Substitutions in a minibinder against an Azospirillum CENP-V/GFA domain-containing protein

The target is a CENP-V/GFA domain-containing protein from Azospirillum.

Target sequence: MSDGGVLVGGVLAGGCLCGALGYTVTERPMGVVNCHCGQCRRFHGHFGAYITVPRTAVAVSDAEGTLSWYRSSAKAQRGFCARCGSSLFWNGDGSNLFDVAAGSLDQPTGLATLRHIHVADKADYYTIDDGLERFPQGAPEPP

Starting binder sequence: GLPEDEGLSFEERMERYMREWQRIKRELVEEEGMPIEEGFRVLRPEMELDSVEPYQFWEYAMQNDPDIKRYVREKYQ

Predicted structure:
Amino acid sequence: MSDGGVLVGGVLAGGCLCGALGYTVTERPMGVVNCHCGQCRRFHGHFGAYITVPRTAVAVSDAEGTLSWYRSSAKAQRGFCARCGSSLFWNGDGSNLFDVAAGSLDQPTGLATLRHIHVADKADYYTIDDGLERFPQGAPEPP
Amino acid sequence: GLPEDEGLSFEERMERYMREWQRIKRELVEEEGMPIEEGFRVLRPEMELDSVEPYQFWEYAMQNDPDIKRYVREKYQ
Repeated sequence: MSDGGVLVGGVLAGGCLCGALGYTVTERPMGVVNCHCGQCRRFHGHFGAYITVPRTAVAVSDAEGTLSWYRSSAKAQRGFCARCGSSLFWNGDGSNLFDVAAGSLDQPTGLATLRHIHVADKADYYTIDDGLERFPQGAPEPP
Repeated sequence: GLPEDEGLSFEERMERYMREWQRIKRELVEEEGMPIEEGFRVLRPEMELDSVEPYQFWEYAMQNDPDIKRYVREKYQ
């Protein structure tokens, strides 16, 4: 199967539902990580599917000023479009990394799901049957 | 980076670090008993000097290296 992603020179692109907020990604992510925690459930309406890239790899276009940030914990913020409500970003304070909702990427992406995290907090109305690794808590981090 | 690193694609850089990692595993981890996480740290300063976030290679290694996969499984599951 062709990956078919928008990886011209390592570039992906995406944005919100209404089109007011757009972005480009200049570094290839390895894939998508699904976060099943309660905050992701409420913010995204199911679970959070994220790519993680260096902060410097994301360029946001927001001429109309629709990007808004909600401080969801002491050390993290969640970005969304204030016009249409699309949930786009997660960012930890002081981190060199940036998380982008994979569902906001233009199709096709050429990406696949890598693993599931925070499955200890998973909602009761669905099952995970894809055979991918599941971590009860957060993601493995480099030593 | 070195001049020969200029113009390399992301994947070519990851493959280069993977080859170096295999060498470190063989020489320091397997032959000398160094813990696998300490072996990985040997690469970390070079990645940072080359403006490669350690997370980027870590993700690549988790997908492509059986020993890193085993380490992660044992530590986080």

All structures and binding outcomes here are predictions from a modeled interface, not measurements.

1. The first candidate changes the starting binder by G39A, S51E and Q77L. G39 and S51 have no steady target contact, while Q77, the last residue, lies against target F135 and hydrogen-bonds to the R134 backbone. Predicted affinity rises, and this becomes the reference. A39 stays off the interface, but E51 hydrogen-bonds to target S95 and the N96 backbone and reaches L97. L77 rests on target E133 and F135. The added polar anchor and nonpolar contact may both contribute.

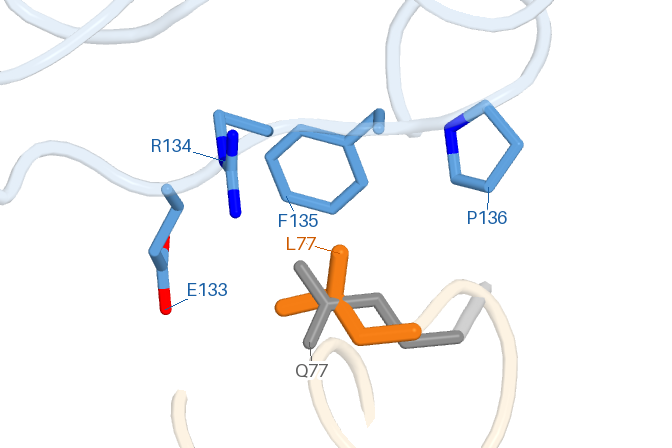
Q77L beside target E133, R134, F135 and P136, with the old side chain gray, the new one orange and target residues blue. Here and below, any dashes link polar atoms that lie close in one sampled model; only those that persist from model to model count as bonds in the text.

2. Q56K and W58H alter helix 3, where Q56 hydrogen-bonds to target E27 and W58 lies along target P140 to P143, bonding to the P140 backbone. Predicted affinity falls sharply. No reliable pose emerges. Histidine may be too small to cover the proline-rich tail, though Q56K could share responsibility.

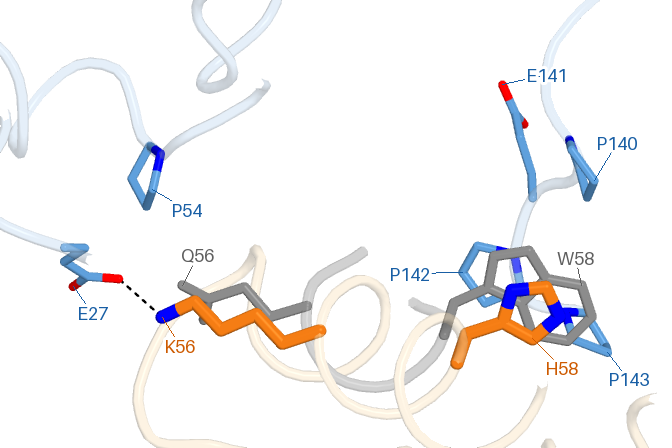
W58H and Q56K with target E27, P54 and P140 to P143.

3. The next candidate combines W58F, E59F and Q63W. W58 covers the target tail, E59 touches target M30 and forms a salt bridge with R115, and Q63 contacts target M30 and L114. It is expected to be a much weaker binder, and its placement is uncertain. Phenylalanine offers neither tryptophan's hydrogen-bond donor nor glutamate's charge, and either loss could matter.

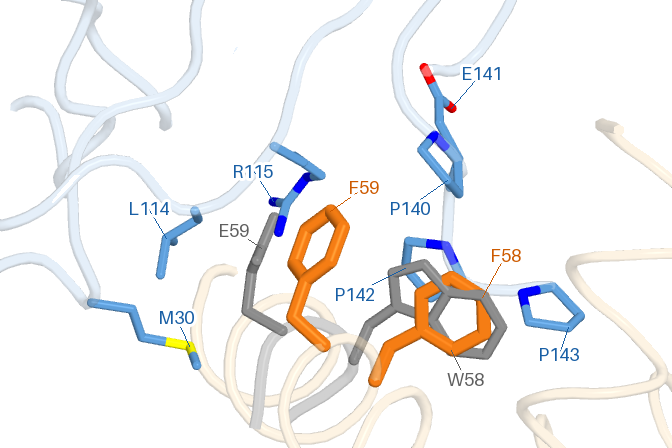
W58F and E59F with target M30, L114, R115 and P140 to P143.

4. E51S, W58Y and L77Y replace the residues contacting target S95 to L97, the tail, and E133 and F135, respectively. Predicted binding is greatly reduced, again without a dependable pose. All three candidates lacking W58 share this result, suggesting a need for the large indole ring, although none changes it alone.

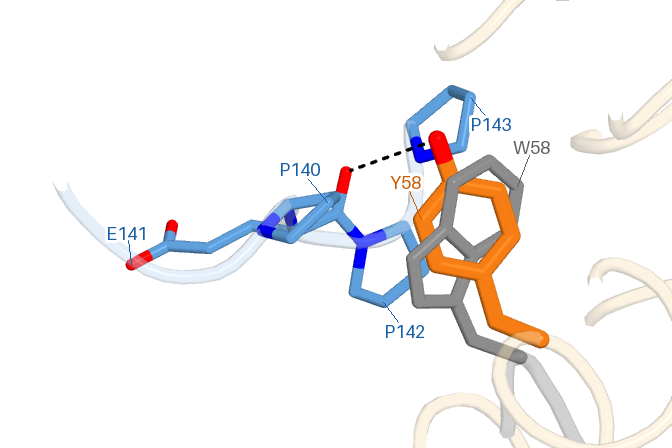
W58Y with target P140 to P143.

5. F40Y, Y55H and R73H involve F40, which rests on target P143, Y55, which lies against target T52 and L97, and R73, which grazes target E133. Predicted binding is essentially unchanged, so the reference stays. Y40 and H55 keep their predecessors' contacts, and H73 has no steady partner. Similar rings appear adequate at 40 and 55.

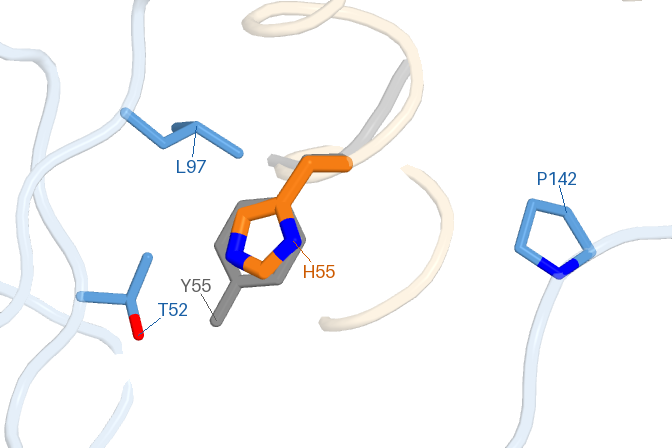
Y55H with target T52, L97 and P142.

6. This candidate carries R41N, E51Q and V52N. R41 in helix 2 contacts target P143 and bonds to its backbone, E51 holds the target's S95 loop, and V52 touches target P54 and N96. The combination is expected to hurt. N41 and Q51 lose their hydrogen bonds and retain only glancing contact, while N52 meets target N96 and L97. The missing bonds are a plausible cause.

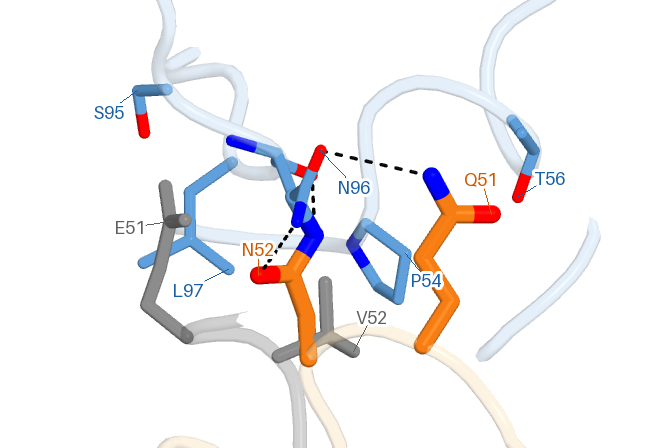
V52N and E51Q with target P54, T56, S95, N96 and L97.

7. E51G, Y60V and L77K change residues that touch the target's S95 loop, M30, and E133 and F135, respectively. Predicted affinity falls. V60 still reaches target M30, but G51 and K77 have no steady contact, and binder W58 loses its hydrogen bond. Releasing both edges of the interface probably loosens the fit.

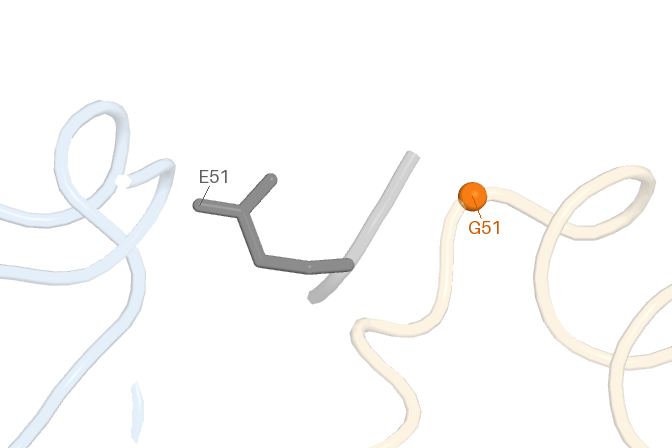
E51G with the old binder laid onto the new pose and no target residue close enough to draw.

8. F40I, D50N and E59Q replace the ring against target P143, a loop residue brushing target N96, and the salt-bridge partner of target R115. A weaker binder is expected. I40 keeps its contact, N50 has no steady one, and Q59 forms a neutral hydrogen bond to R115. The lost charge pair may be responsible, along with the disappearance of binder E51's hydrogen bonds.

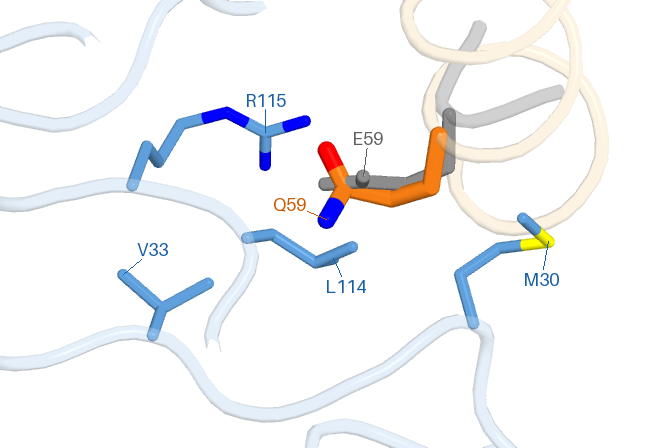
E59Q with target M30, V33, L114 and R115.

9. Y76H and L77M alter the binder's end, where Y76 contacts target F135 and P140, and L77 contacts target E133 and F135. Predicted binding is reduced. H76 keeps both partners and adds target A139, but M77 has no steady contact, and the distant binder E51 loses its hydrogen bonds. Flexible methionine may settle against F135 less readily than leucine.

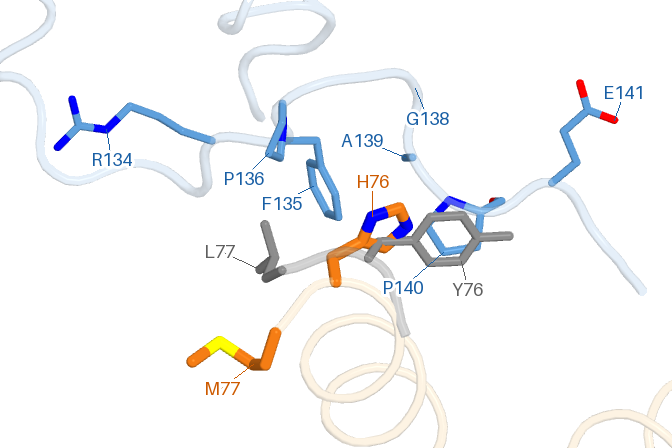
Y76H and L77M with target R134 to P136 and G138 to E141.

10. R41K, D50N and E59F replace residues that bond to target P143, graze N96 and pair with R115, respectively. Together they are expected to hurt. K41 touches P143 without the hydrogen bond, N50 lacks a steady partner, and F59 only skims target M30, R115, A139 and P140. Binder E51 also loses its bonds. The ring at 59 seems a poor exchange for a salt bridge.

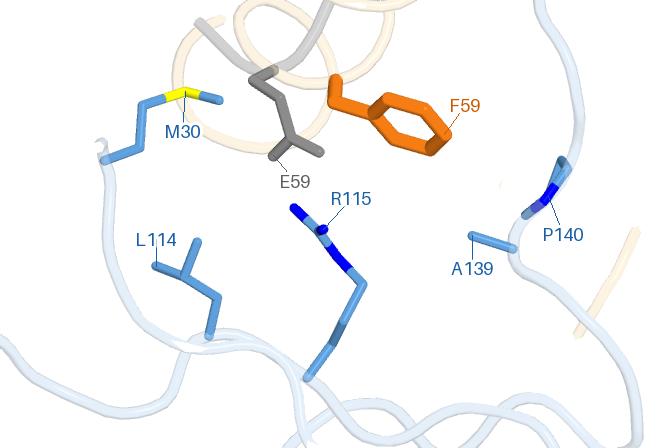
E59F with target M30, L114, R115, A139 and P140.

11. The changes are F10A, F40Y and V72I. F10 in helix 1 touches target M30, F40 touches target P143, and V72 in helix 4 touches target F135 and P140. Predicted affinity drops. Y40 and I72 preserve their contacts, whereas A10 loses M30 and binder E51 loses its hydrogen bonds. Since F40Y was tolerated in candidate 5, the other changes are likelier causes.

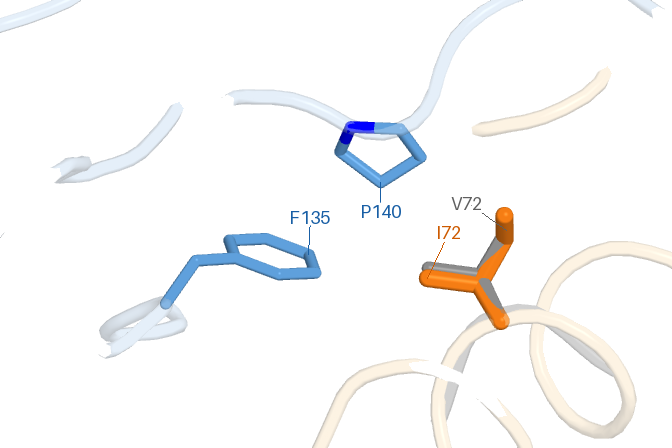
V72I with target F135 and P140.

12. E46V and P54T change binder E46, a helix 2 residue with no steady target contact, and binder P54, a helix 3 residue grazing target P142. Predicted affinity rises sharply, and this candidate becomes the reference. V46 remains off the interface, T54 sits against P142, and binder Y76 gains a hydrogen bond to the target E141 backbone. Binder R44 and Q63 lose contacts. Removing proline may let helix 3 seat better, but the share due to E46V is unknown.

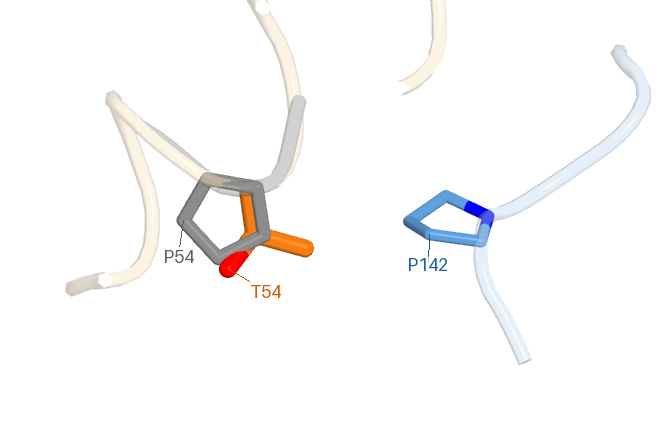
Binder P54T with target P142.

13. E6A, in a loop, and Y17R, in helix 1, replace residues without steady target contacts. Predicted binding stays about the same, and the reference is retained. Neither new residue engages the target, which probably explains the indifference.

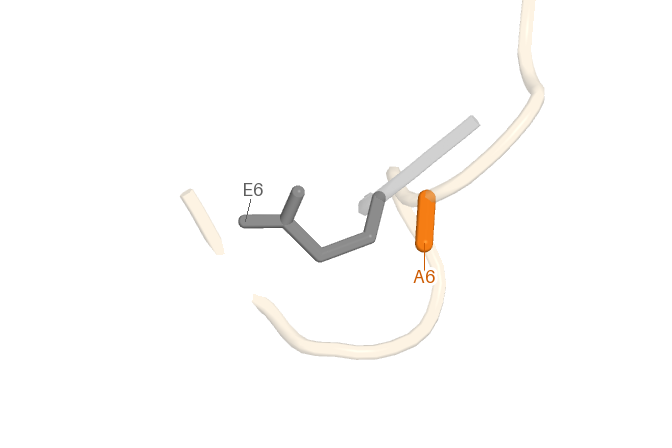
E6A, with no target residue close enough to draw.

14. V52N, E59S and L77A affect the contacts with target P54, N96 and L97, with target M30 and R115, and with target E133 and F135, respectively. Predicted affinity falls steeply. N52 keeps P54 and L97, S59 trades the salt bridge for a hydrogen bond, and A77 merely brushes target P136. Binder Q56 also loses its bond to target E27. Losses at several sites probably add up.

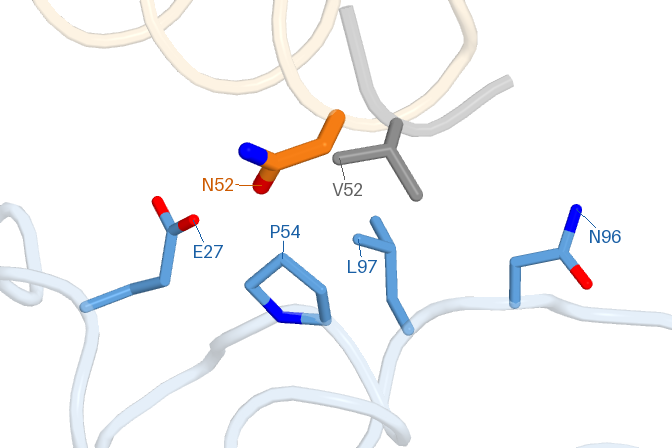
V52N with target E27, P54, N96 and L97.

15. V52F, Y55F and Q56M all fall in helix 3. V52 contacts target P54, N96 and L97, Y55 contacts target T52 and L97, and Q56 bonds to target E27. This is expected to be a weaker binder. F52 exchanges N96 for target V53, F55 keeps its partners, and M56 turns to target M30. Nonpolar contact apparently fails to make up for the E27 bond, though bulk at 52 may also matter.

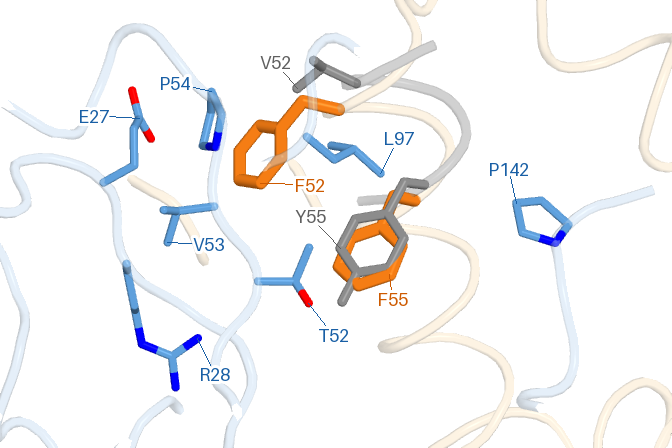
V52F and Y55F with target E27, R28, T52 to P54, L97 and P142.

16. E51F, Q56L and E59D replace the polar partners of target S95 and N96, E27, and R115, respectively. The set is expected to hurt badly. F51 touches only target L97, and L56 only target P54. D59 keeps the salt bridge but loses target M30. The likely cost is the hydrogen bonding that nonpolar side chains at 51 and 56 cannot supply.

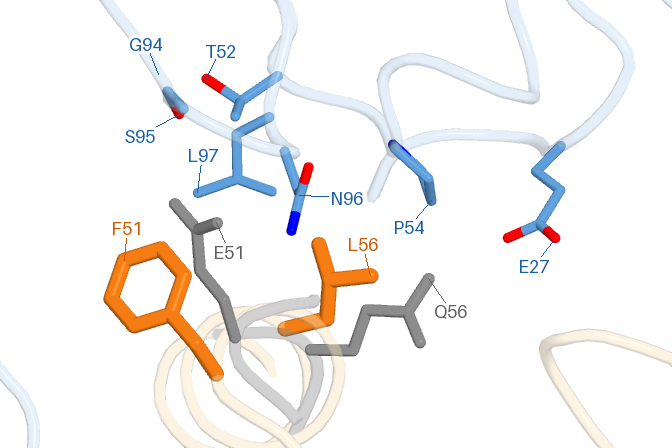
E51F and Q56L with target E27, T52, P54 and G94 to L97.

17. This candidate has E37D, V52Y and Y76I. E37 touches target P143, V52 lies on target P54, N96 and L97, and Y76 covers target F135 and P140 while bonding to the E141 backbone. Predicted binding is reduced. D37 keeps its contact, and Y52 leaves N96 for target E27 and V53. I76 touches target F135 and P136 but gives up P140 and the hydrogen bond, possibly weakening the hold on the tail.

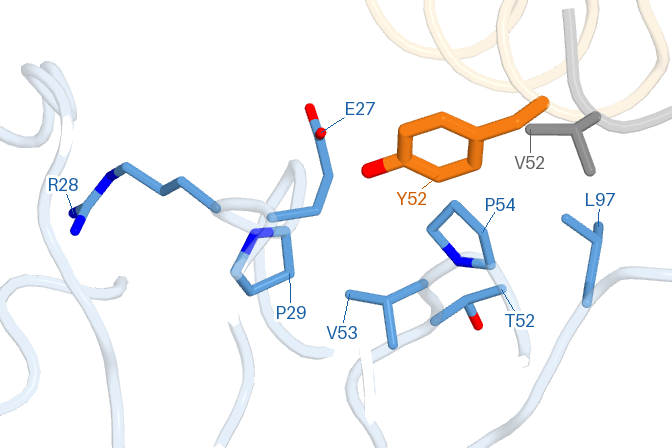
V52Y with target E27 to P29, T52 to P54 and L97.

18. R41L and L77N replace the arginine bonded to the target P143 backbone and the leucine against target E133 and F135. Predicted affinity falls. L41 still touches P143, with binder R44 now supplying a hydrogen bond, and N77 keeps only F135. Polar asparagine may suit that aromatic surface less well, but the two effects cannot be separated.

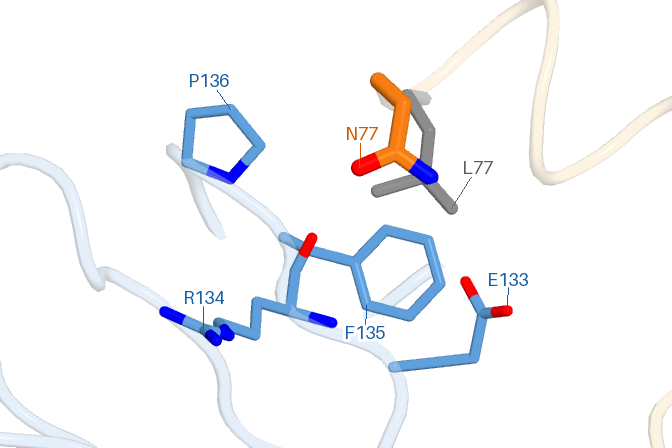
L77N with target E133 to P136.

The best design is candidate 12, which carries G39A, E46V, S51E, P54T and Q77L. It is expected to be a much stronger binder than the start, and its interface is modeled with confidence.

Final binder sequence: GLPEDEGLSFEERMERYMREWQRIKRELVEEEGMPIEEAFRVLRPVMELDEVETYQFWEYAMQNDPDIKRYVREKYL

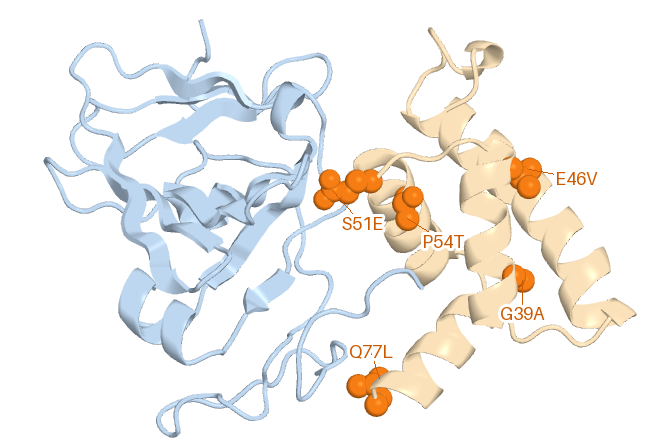
The final complex, with the target pale blue, the binder pale orange and side chains that differ from the start as orange spheres.

The predictions favor a binder that encloses the target's proline-rich tail, P140 to P143. Tryptophan at binder position 58 appears central, supported by threonine at 54, arginine at 41 and tyrosine at 76, with phenylalanine or tyrosine at 40. Binder V72, Y76 and L77 give target F135 a nonpolar cover. Polar anchors are favored elsewhere: glutamate at 51 for target S95 and N96, glutamine at 56 for target E27, and glutamate at 59 for target R115. Compact valine at 52 and a ring at 55 suit the surface around target L97, while binder F10 and Y60 meet target M30.

The predictions disfavor smaller rings at 58, loss of the polar anchors, aromatic or polar replacements at 52, and the alternatives tried for L77. Because every candidate combines changes, these preferences are inferences from recurring patterns.